Researcher: The starting design is a 63-residue minibinder against a phage tail assembly chaperone-like domain-containing protein from Comamonadaceae.

Target: MNQRRCAELRDVPGCPDLATIFRIADVPVGMGAPSGWVAVGADVLPMTHYWSHTAGAPVPFPPWPGQGHAFDFGRLEWVPDAAELWGYVRARRDELLRACDWRVLPDAPTPADMRQAWLDYRQALRDVTGQGDPRAIEWPVAPFES

Starting binder: SEEERREYSEQYRVMLNYYNMLKAAPPEQKPALKEEYLRKMSQLGPDSEEMEAFEEMLDELLR

Predicted starting complex, target first:
């Protein structure tokens, strides 16, 4: 059975020339694309392309810059998502704090001359959320064990 | 209807974000990321035909 690959479109609010690709299905040849659907190539998936009504064609997303970015359809570019980026910073901080909790317990075997260094490191970790750019965090360095 | 378009736009944003994260992640991290995705999508609203269709496509894309 011969089939034609089609994509169902959804509007982008505020951007009438653009659409997201919601889902893809094969349609029997000779039926034509259903209303609200367009023919697409095999390389097109919902999260790899968006649709341009002006071009009459799918447009690939630009290269993804990494975690903590969202696509801005008004600018057609990836922009930082500050809330998500700070979430990742807090998760990393909490992981690092958990890794050294035992070192500062009252009965820990931590040498006395090192205990204050670990306390200072842990305070520096708690303070990382006071830095201004979640993409450029200066992470404190854990004390060396001697 | 306007609220529905806003809900879809937020769902799509989460889907797009996690698609890229899952595509870039080492295989051993993909199951945990998928669970995180499902949790975030459940917080955006009740299950719907659209959400089920997205989940099926995401699974296919990551196979």

How does it sit?

Modeller: Helix 1 lies across the target, with Y8 against target R10 and F22, Y12 against target T20 and F73, and L16 among target M47, F61 and W78. Further along, it reaches target W64. Helix 3 covers target F22 and the loop from L45 to M47. All structures and outcomes here are computed predictions, not measurements. Each design is compared with the template, the best one so far.

Researcher: What do Y8Q, N20A and M57I do together?

Modeller: Binder Y8 also hydrogen-bonds to target T20, while N20 touches target W64 and M57 meets target F22, R23 and P46. Predicted affinity falls sharply, and the model cannot place the binder reliably. Weakening several contacts at once may be responsible.

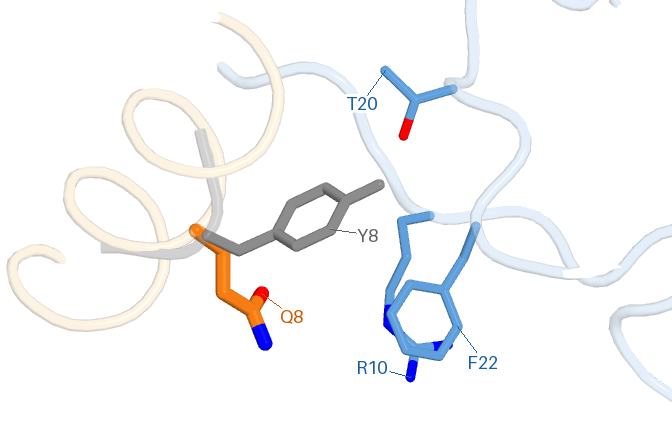
Y8Q, overlaid on the template pose, near target R10, T20 and F22, with old side chains gray, new ones orange and target residues blue. Here and below, any dashes link polar atoms that lie close in one sampled model; the text follows the consensus of the predictions, so the two can differ.

Researcher: And Y8R with M15A and M21A?

Modeller: Besides replacing the Y8 ring, these shorten methionines that touch target M47, and W64 and Q67, respectively. This is a much poorer predicted binder, with no dependable pose. The alanines offer less nonpolar surface, and arginine could repel target R10.

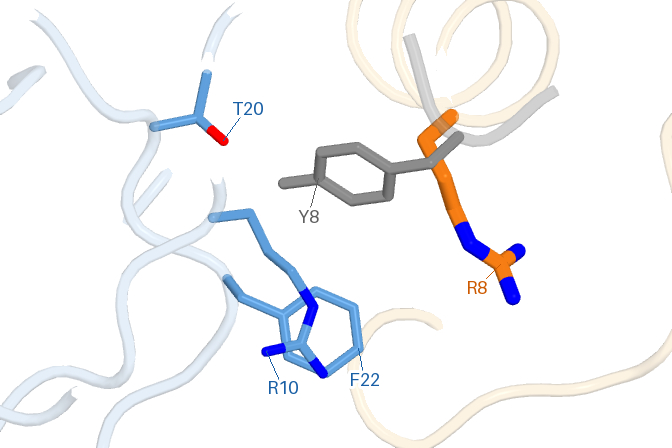
Y8R with target R10, T20 and F22.

Researcher: Binder Y12 contacts target T20 and F73 and hydrogen-bonds to the backbone of target P46. What about Y12W?

Modeller: It is predicted to be very harmful. Tryptophan meets target T20, I21, P46 and F61, but loses F73 and the hydrogen bond. The larger ring probably cannot sit as tyrosine does.

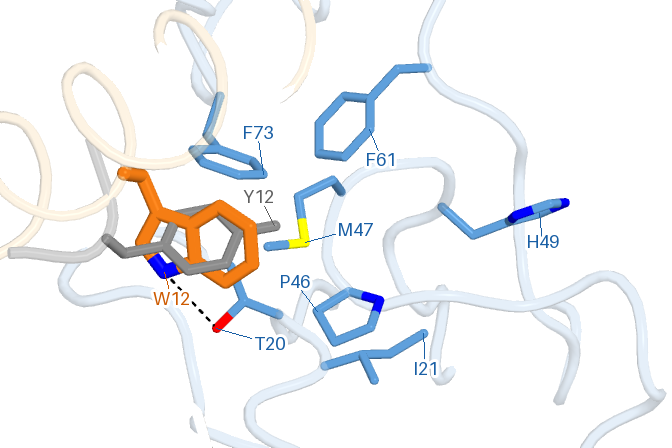
Y12W among target T20, I21, P46, F61 and F73.

Researcher: Suppose the design has Y12I, M21S and A24F.

Modeller: That changes the same tyrosine, the methionine against target W64 and Q67, and an alanine that grazes W64. By the model, it is far less likely to bind, and its placement is uncertain. Isoleucine may underfill the tyrosine's site, though any of the substitutions could contribute.

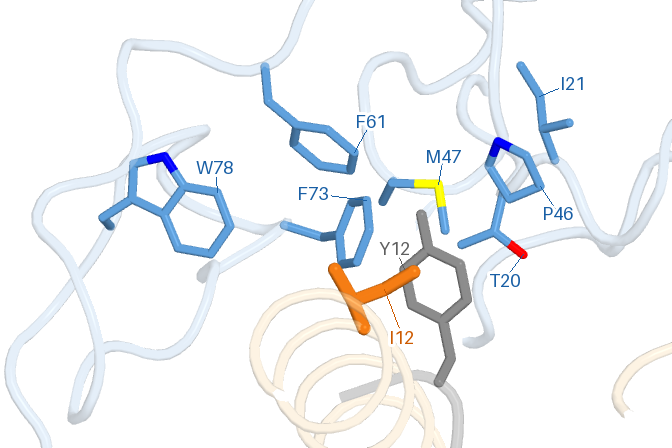
Y12I near target T20, P46 and F73.

Researcher: How does L16F fare, where leucine nestles against target M47, F61 and W78?

Modeller: Predicted affinity is much lower. Phenylalanine keeps those neighbours and adds target W64, and binder R13 gains a salt bridge to target E84. However, binder Y8 and M57 leave target F22, and M21 leaves target W64. The extra bulk seems to disturb packing elsewhere.

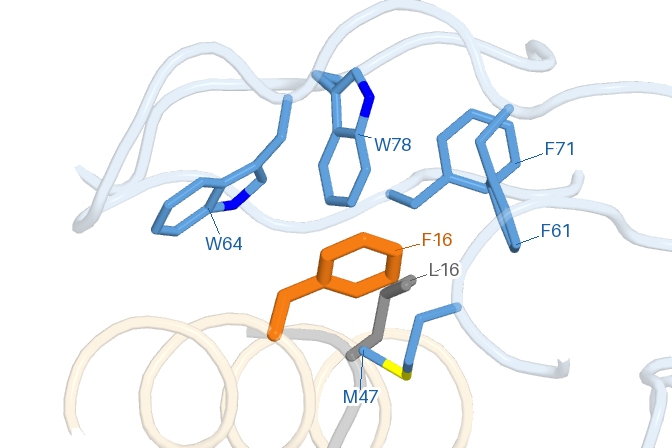
L16F among target M47, F61, W64 and W78.

Researcher: What about L16M, N17Y and N20H?

Modeller: Alongside that leucine, binder N17 brushes target H69 and E84, and N20 rests on target W64. Predicted affinity drops steeply, and no trustworthy pose emerges. The added rings might crowd this stretch of helix 1.

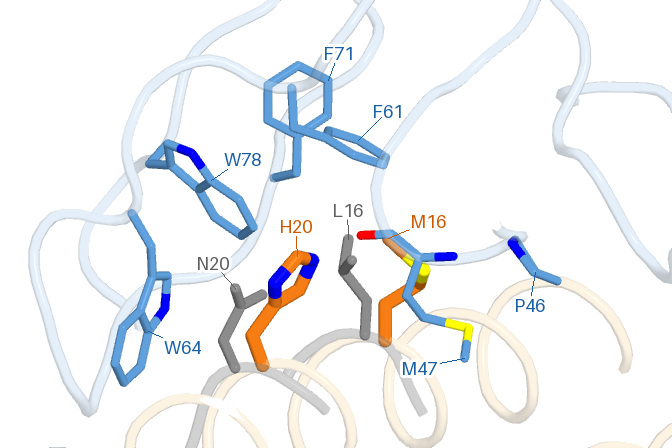
L16M and N20H, overlaid on the template pose, near target M47, F61, W64 and W78.

Researcher: Consider R5V, E50D and L61E.

Modeller: Binder R5 skims target P13, E50 lies on target F22, and L61 covers target L45 and M47. The combination is predicted to be very harmful, leaving the pose unresolved. Putting a charge against a nonpolar patch at position 61 is one plausible cost.

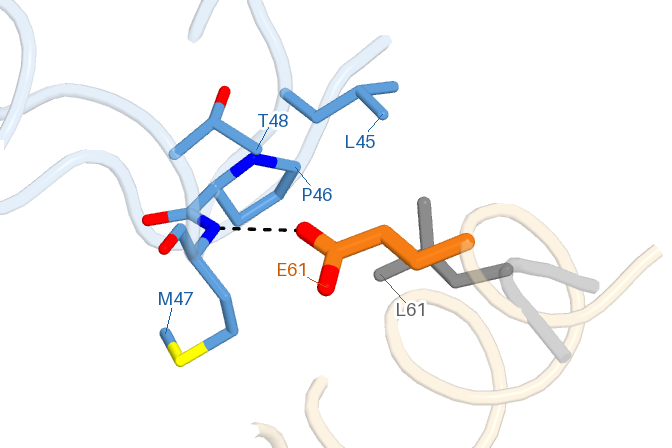
L61E beside target L45, P46, M47 and T48.

Researcher: Binder V14 has no consistent contact with the target. What happens with V14Q?

Modeller: Predicted affinity rises, and this becomes the template. Glutamine has no consistent contact either. Binder R5 now meets target D11 and E49 meets target F22, while the Y8 hydrogen bond and the M15 and F54 contacts disappear. These shifts don't clearly explain the gain, though glutamine generally suits an exposed helical position better than valine.

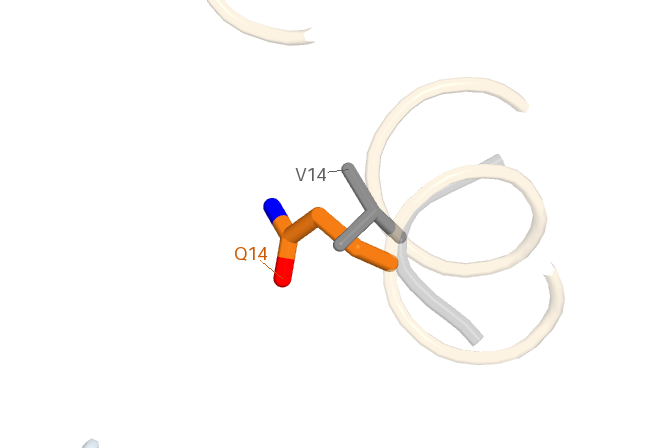
V14Q, with no target residue close enough to draw.

Researcher: On that template, binder M57 touches target F22, P46 and M47. How does M57Q do?

Modeller: The model makes it far less likely to bind. Glutamine retains only target P46, and binder R5 loses its salt bridge to target D11. Reduced nonpolar packing may matter in this background.

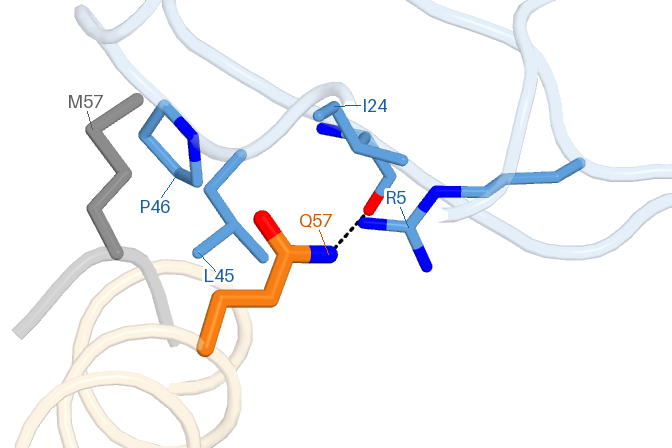
M57Q near target L45 and P46, with the old binder overlaid on the new pose.

Researcher: What follows from Y8K, Y12P and A53V?

Modeller: Binder Y8 sits on target R10 and F22, Y12 on target T20, M47 and F73, and A53 on target F22. The result is a far poorer predicted binder that the model cannot position with confidence. Both rings are gone, and proline probably disrupts helix 1.

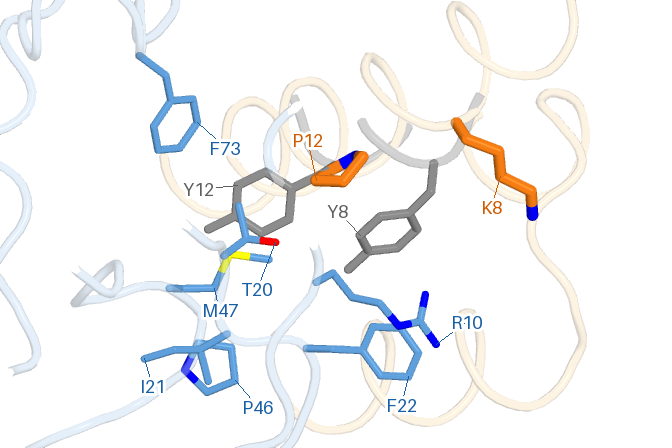
Y12P and Y8K near target R10, T20, F22, M47 and F73.

Researcher: And R5L, S9R and E49P?

Modeller: Binder R5 pairs with target D11, and S9 touches target P13. Binder E49 lies on target F22 and pairs with R23, though it is also near the like-charged target E8. Predicted affinity falls a long way. The pose shifts, and while the new arginine still touches target P13, leucine and proline make no lasting contact. Losing the salt bridges is a likely contributor.

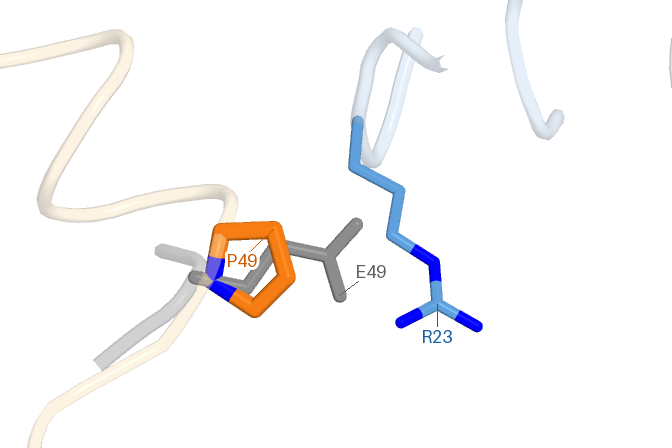
E49P near target R23, with the old binder overlaid on the new pose.

Researcher: What if the substitutions are S9N, L16Y and E49D?

Modeller: These alter the serine by target P13, the leucine among target M47, F61 and W78, and the glutamate paired with target R23. Predicted affinity is far lower, without a reliable pose. Tyrosine may be too bulky at 16, as phenylalanine seems to be, but it isn't tested alone.

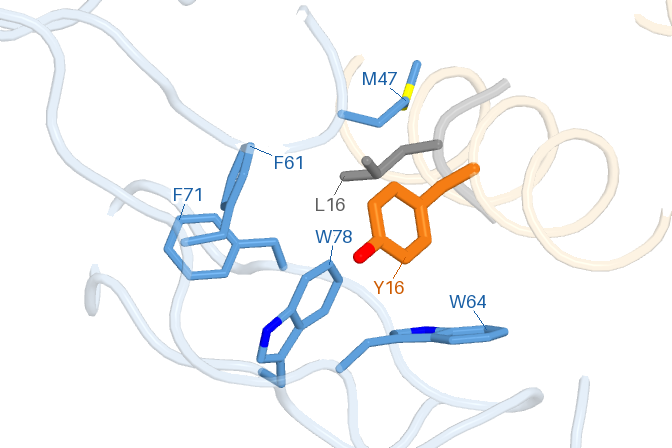
L16Y among target M47, F61, W64 and W78.

Researcher: How about N17I, M21E and M57Q?

Modeller: In the template, N17 hydrogen-bonds to target E84, M21 touches target W64 and Q67, and M57 lies on target F22, P46 and M47. This is a better predicted binder, and all three substitutions carry forward. Binder I17 packs against target A70 and E84. Binder E21 keeps target W64 and hydrogen-bonds to Y88, despite the nearby charge of E84. Binder Q57 touches target P46 and M47, and M15 regains target M47. Since M57Q alone is predicted to be harmful, the helix 1 substitutions probably compensate or change its setting, though their shares are unknown.

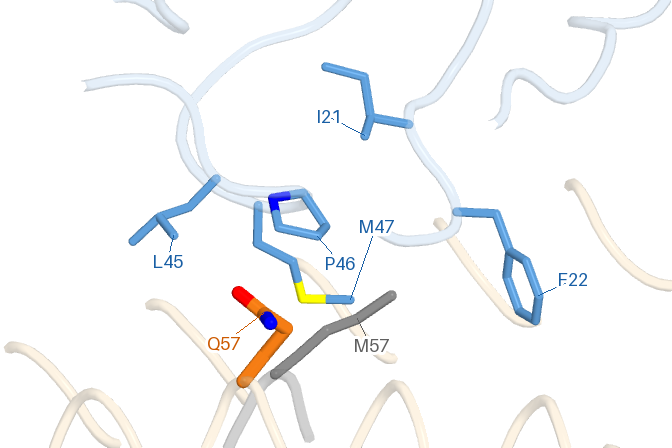
M57Q near target F22, L45, P46 and M47.

Researcher: Binder N20 still rests on target W64. What does N20Q do?

Modeller: It is predicted to be harmless, with no clear gain, so the template stays. Glutamine reaches target W78 as well as W64. There seems to be room for a slightly longer amide, but little reward.

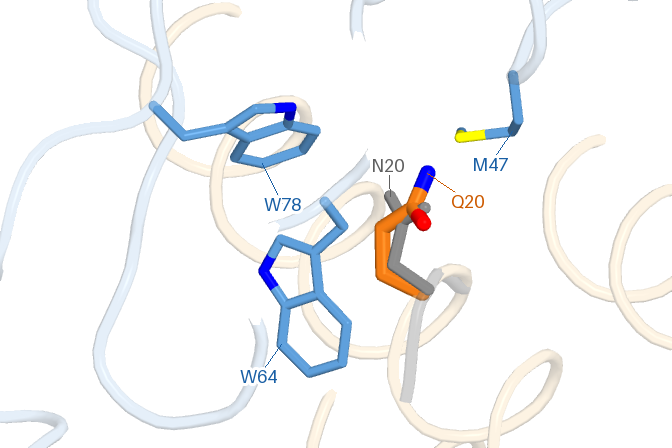
N20Q near target M47, W64 and W78.

Researcher: And N20Q combined with Y12L and A53V?

Modeller: Besides the asparagine on target W64, that replaces the alanine on target F22 and the tyrosine contacting target T20, M47, F73 and the P46 backbone. Predicted affinity plunges, and the binder's position is uncertain. As N20Q is tolerated alone, suspicion falls on the lost ring, crowding by valine, or both.

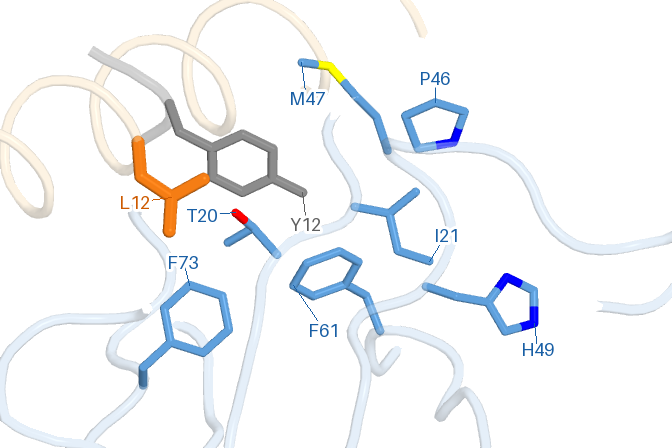
Y12L, overlaid on the template pose, near target T20, P46, M47 and F73.

Researcher: What about E49F, E50A and Q57Y on helix 3?

Modeller: Both glutamates flank target F22, with E49 paired to target R23 and E50 to target R10. Binder Q57 lies on target P46 and M47. The design is much less likely to bind, by the model. Binder F49 keeps target F22 and Y57 adds target L45, but A50 loses contact. The glutamates' salt bridges vanish, as does the one from binder R5 to target D11. The added rings apparently cannot make up for that.

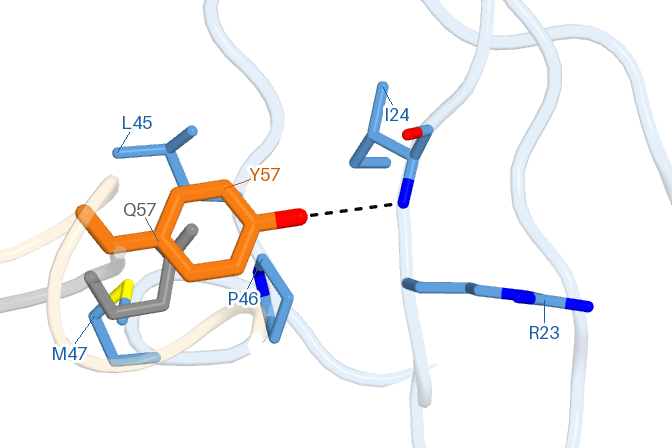
Q57Y near target L45, P46 and M47.

Researcher: Y12F removes the hydroxyl from the tyrosine that touches target T20, M47 and F73 and bonds to the P46 backbone. What is the effect?

Modeller: Predicted affinity is essentially unchanged, and the template keeps tyrosine. Phenylalanine loses the hydrogen bond but preserves the packing and adds target F61. This suggests that ring size and shape matter more than the hydroxyl.

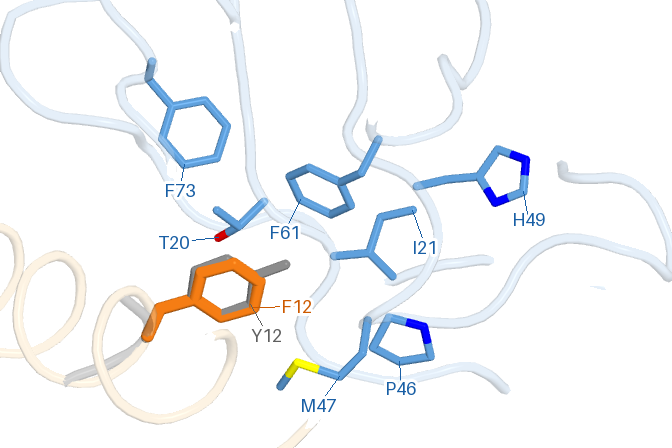
Y12F among target T20, P46, M47, F61 and F73.

Researcher: How do M15L, N20R and Q57Y fare?

Modeller: Binder M15 touches target M47, N20 touches target W64, and Q57 touches target P46 and M47. Together the substitutions are predicted to be strongly harmful. With no credible pose, contacts cannot explain it, though reshaping two neighbours of target M47 could spoil the fit.

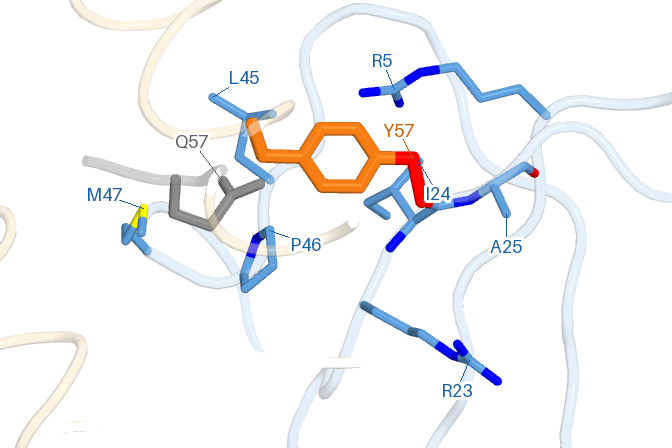
Q57Y near target R23, L45, P46 and M47.

Researcher: And Q14Y, E21T and A53K?

Modeller: In this template, Q14 hydrogen-bonds to target E84, E21 touches target W64 and bonds to Y88, and A53 sits on target F22. Predicted affinity is lower, though the drop is moderate. Tyrosine only grazes target E84, threonine only brushes target W64, Q67 and Y88, and lysine lies against the like-charged target R23. The lost hydrogen bonds may contribute.

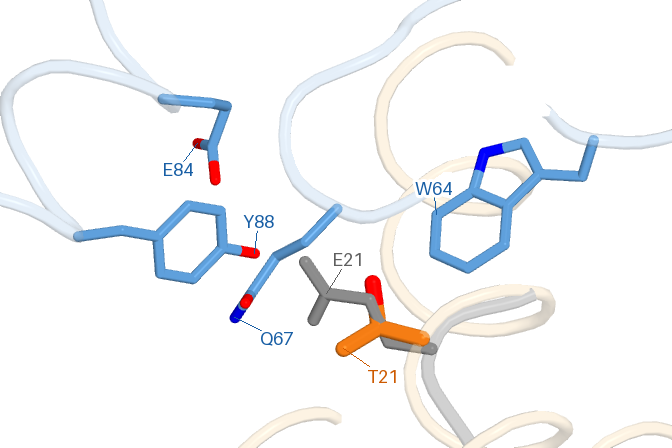
E21T near target W64, Q67, E84 and Y88.

Researcher: Which design is best overall?

Modeller: The one carrying V14Q, N17I, M21E and M57Q. Its predicted affinity is far higher than the starting design's, and its interface is confidently modelled.

Final binder: SEEERREYSEQYRQMLIYYNELKAAPPEQKPALKEEYLRKMSQLGPDSEEMEAFEEQLDELLR

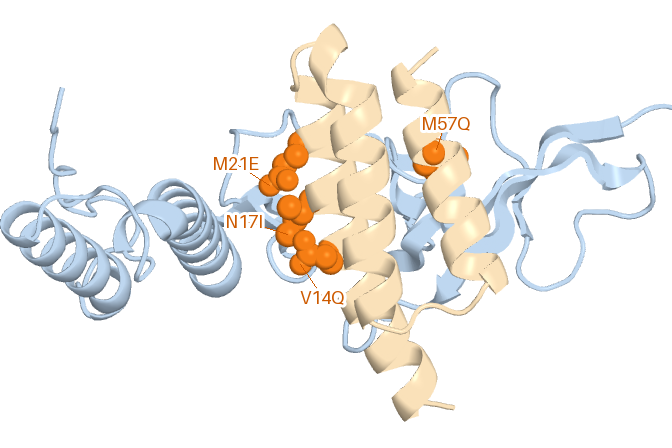
The final complex, with the target pale blue, the binder pale orange and side chains that differ from the start as orange spheres.

Researcher: What does this target want from a binder?

Modeller: The predictions favor a closely fitted nonpolar core on helix 1: tyrosine or phenylalanine at 12 against target T20, M47 and F73, and leucine at 16 against target M47, F61 and W78. Binder M15 and Y19 also cover target M47, and Y8 lies on target R10 and F22, although Y8 is only ever replaced in combination.

Further along, they favor glutamine at 14, an amide at 20 beside target W64, and, as a set with Q57, isoleucine at 17 and glutamate at 21 reaching target A70 and Y88. Around the core, the best design pairs binder R5, R13, E49 and E50 with target D11, D81, R23 and R10, respectively, and keeps a small alanine at 53 over target F22.

The clearest things to avoid, by the model, are tryptophan at 12, phenylalanine at 16, and glutamine at 57 without its accompanying substitutions. Combined substitutions also caution against removing the rings at 8 and 12, breaking salt bridges or putting proline in the helices.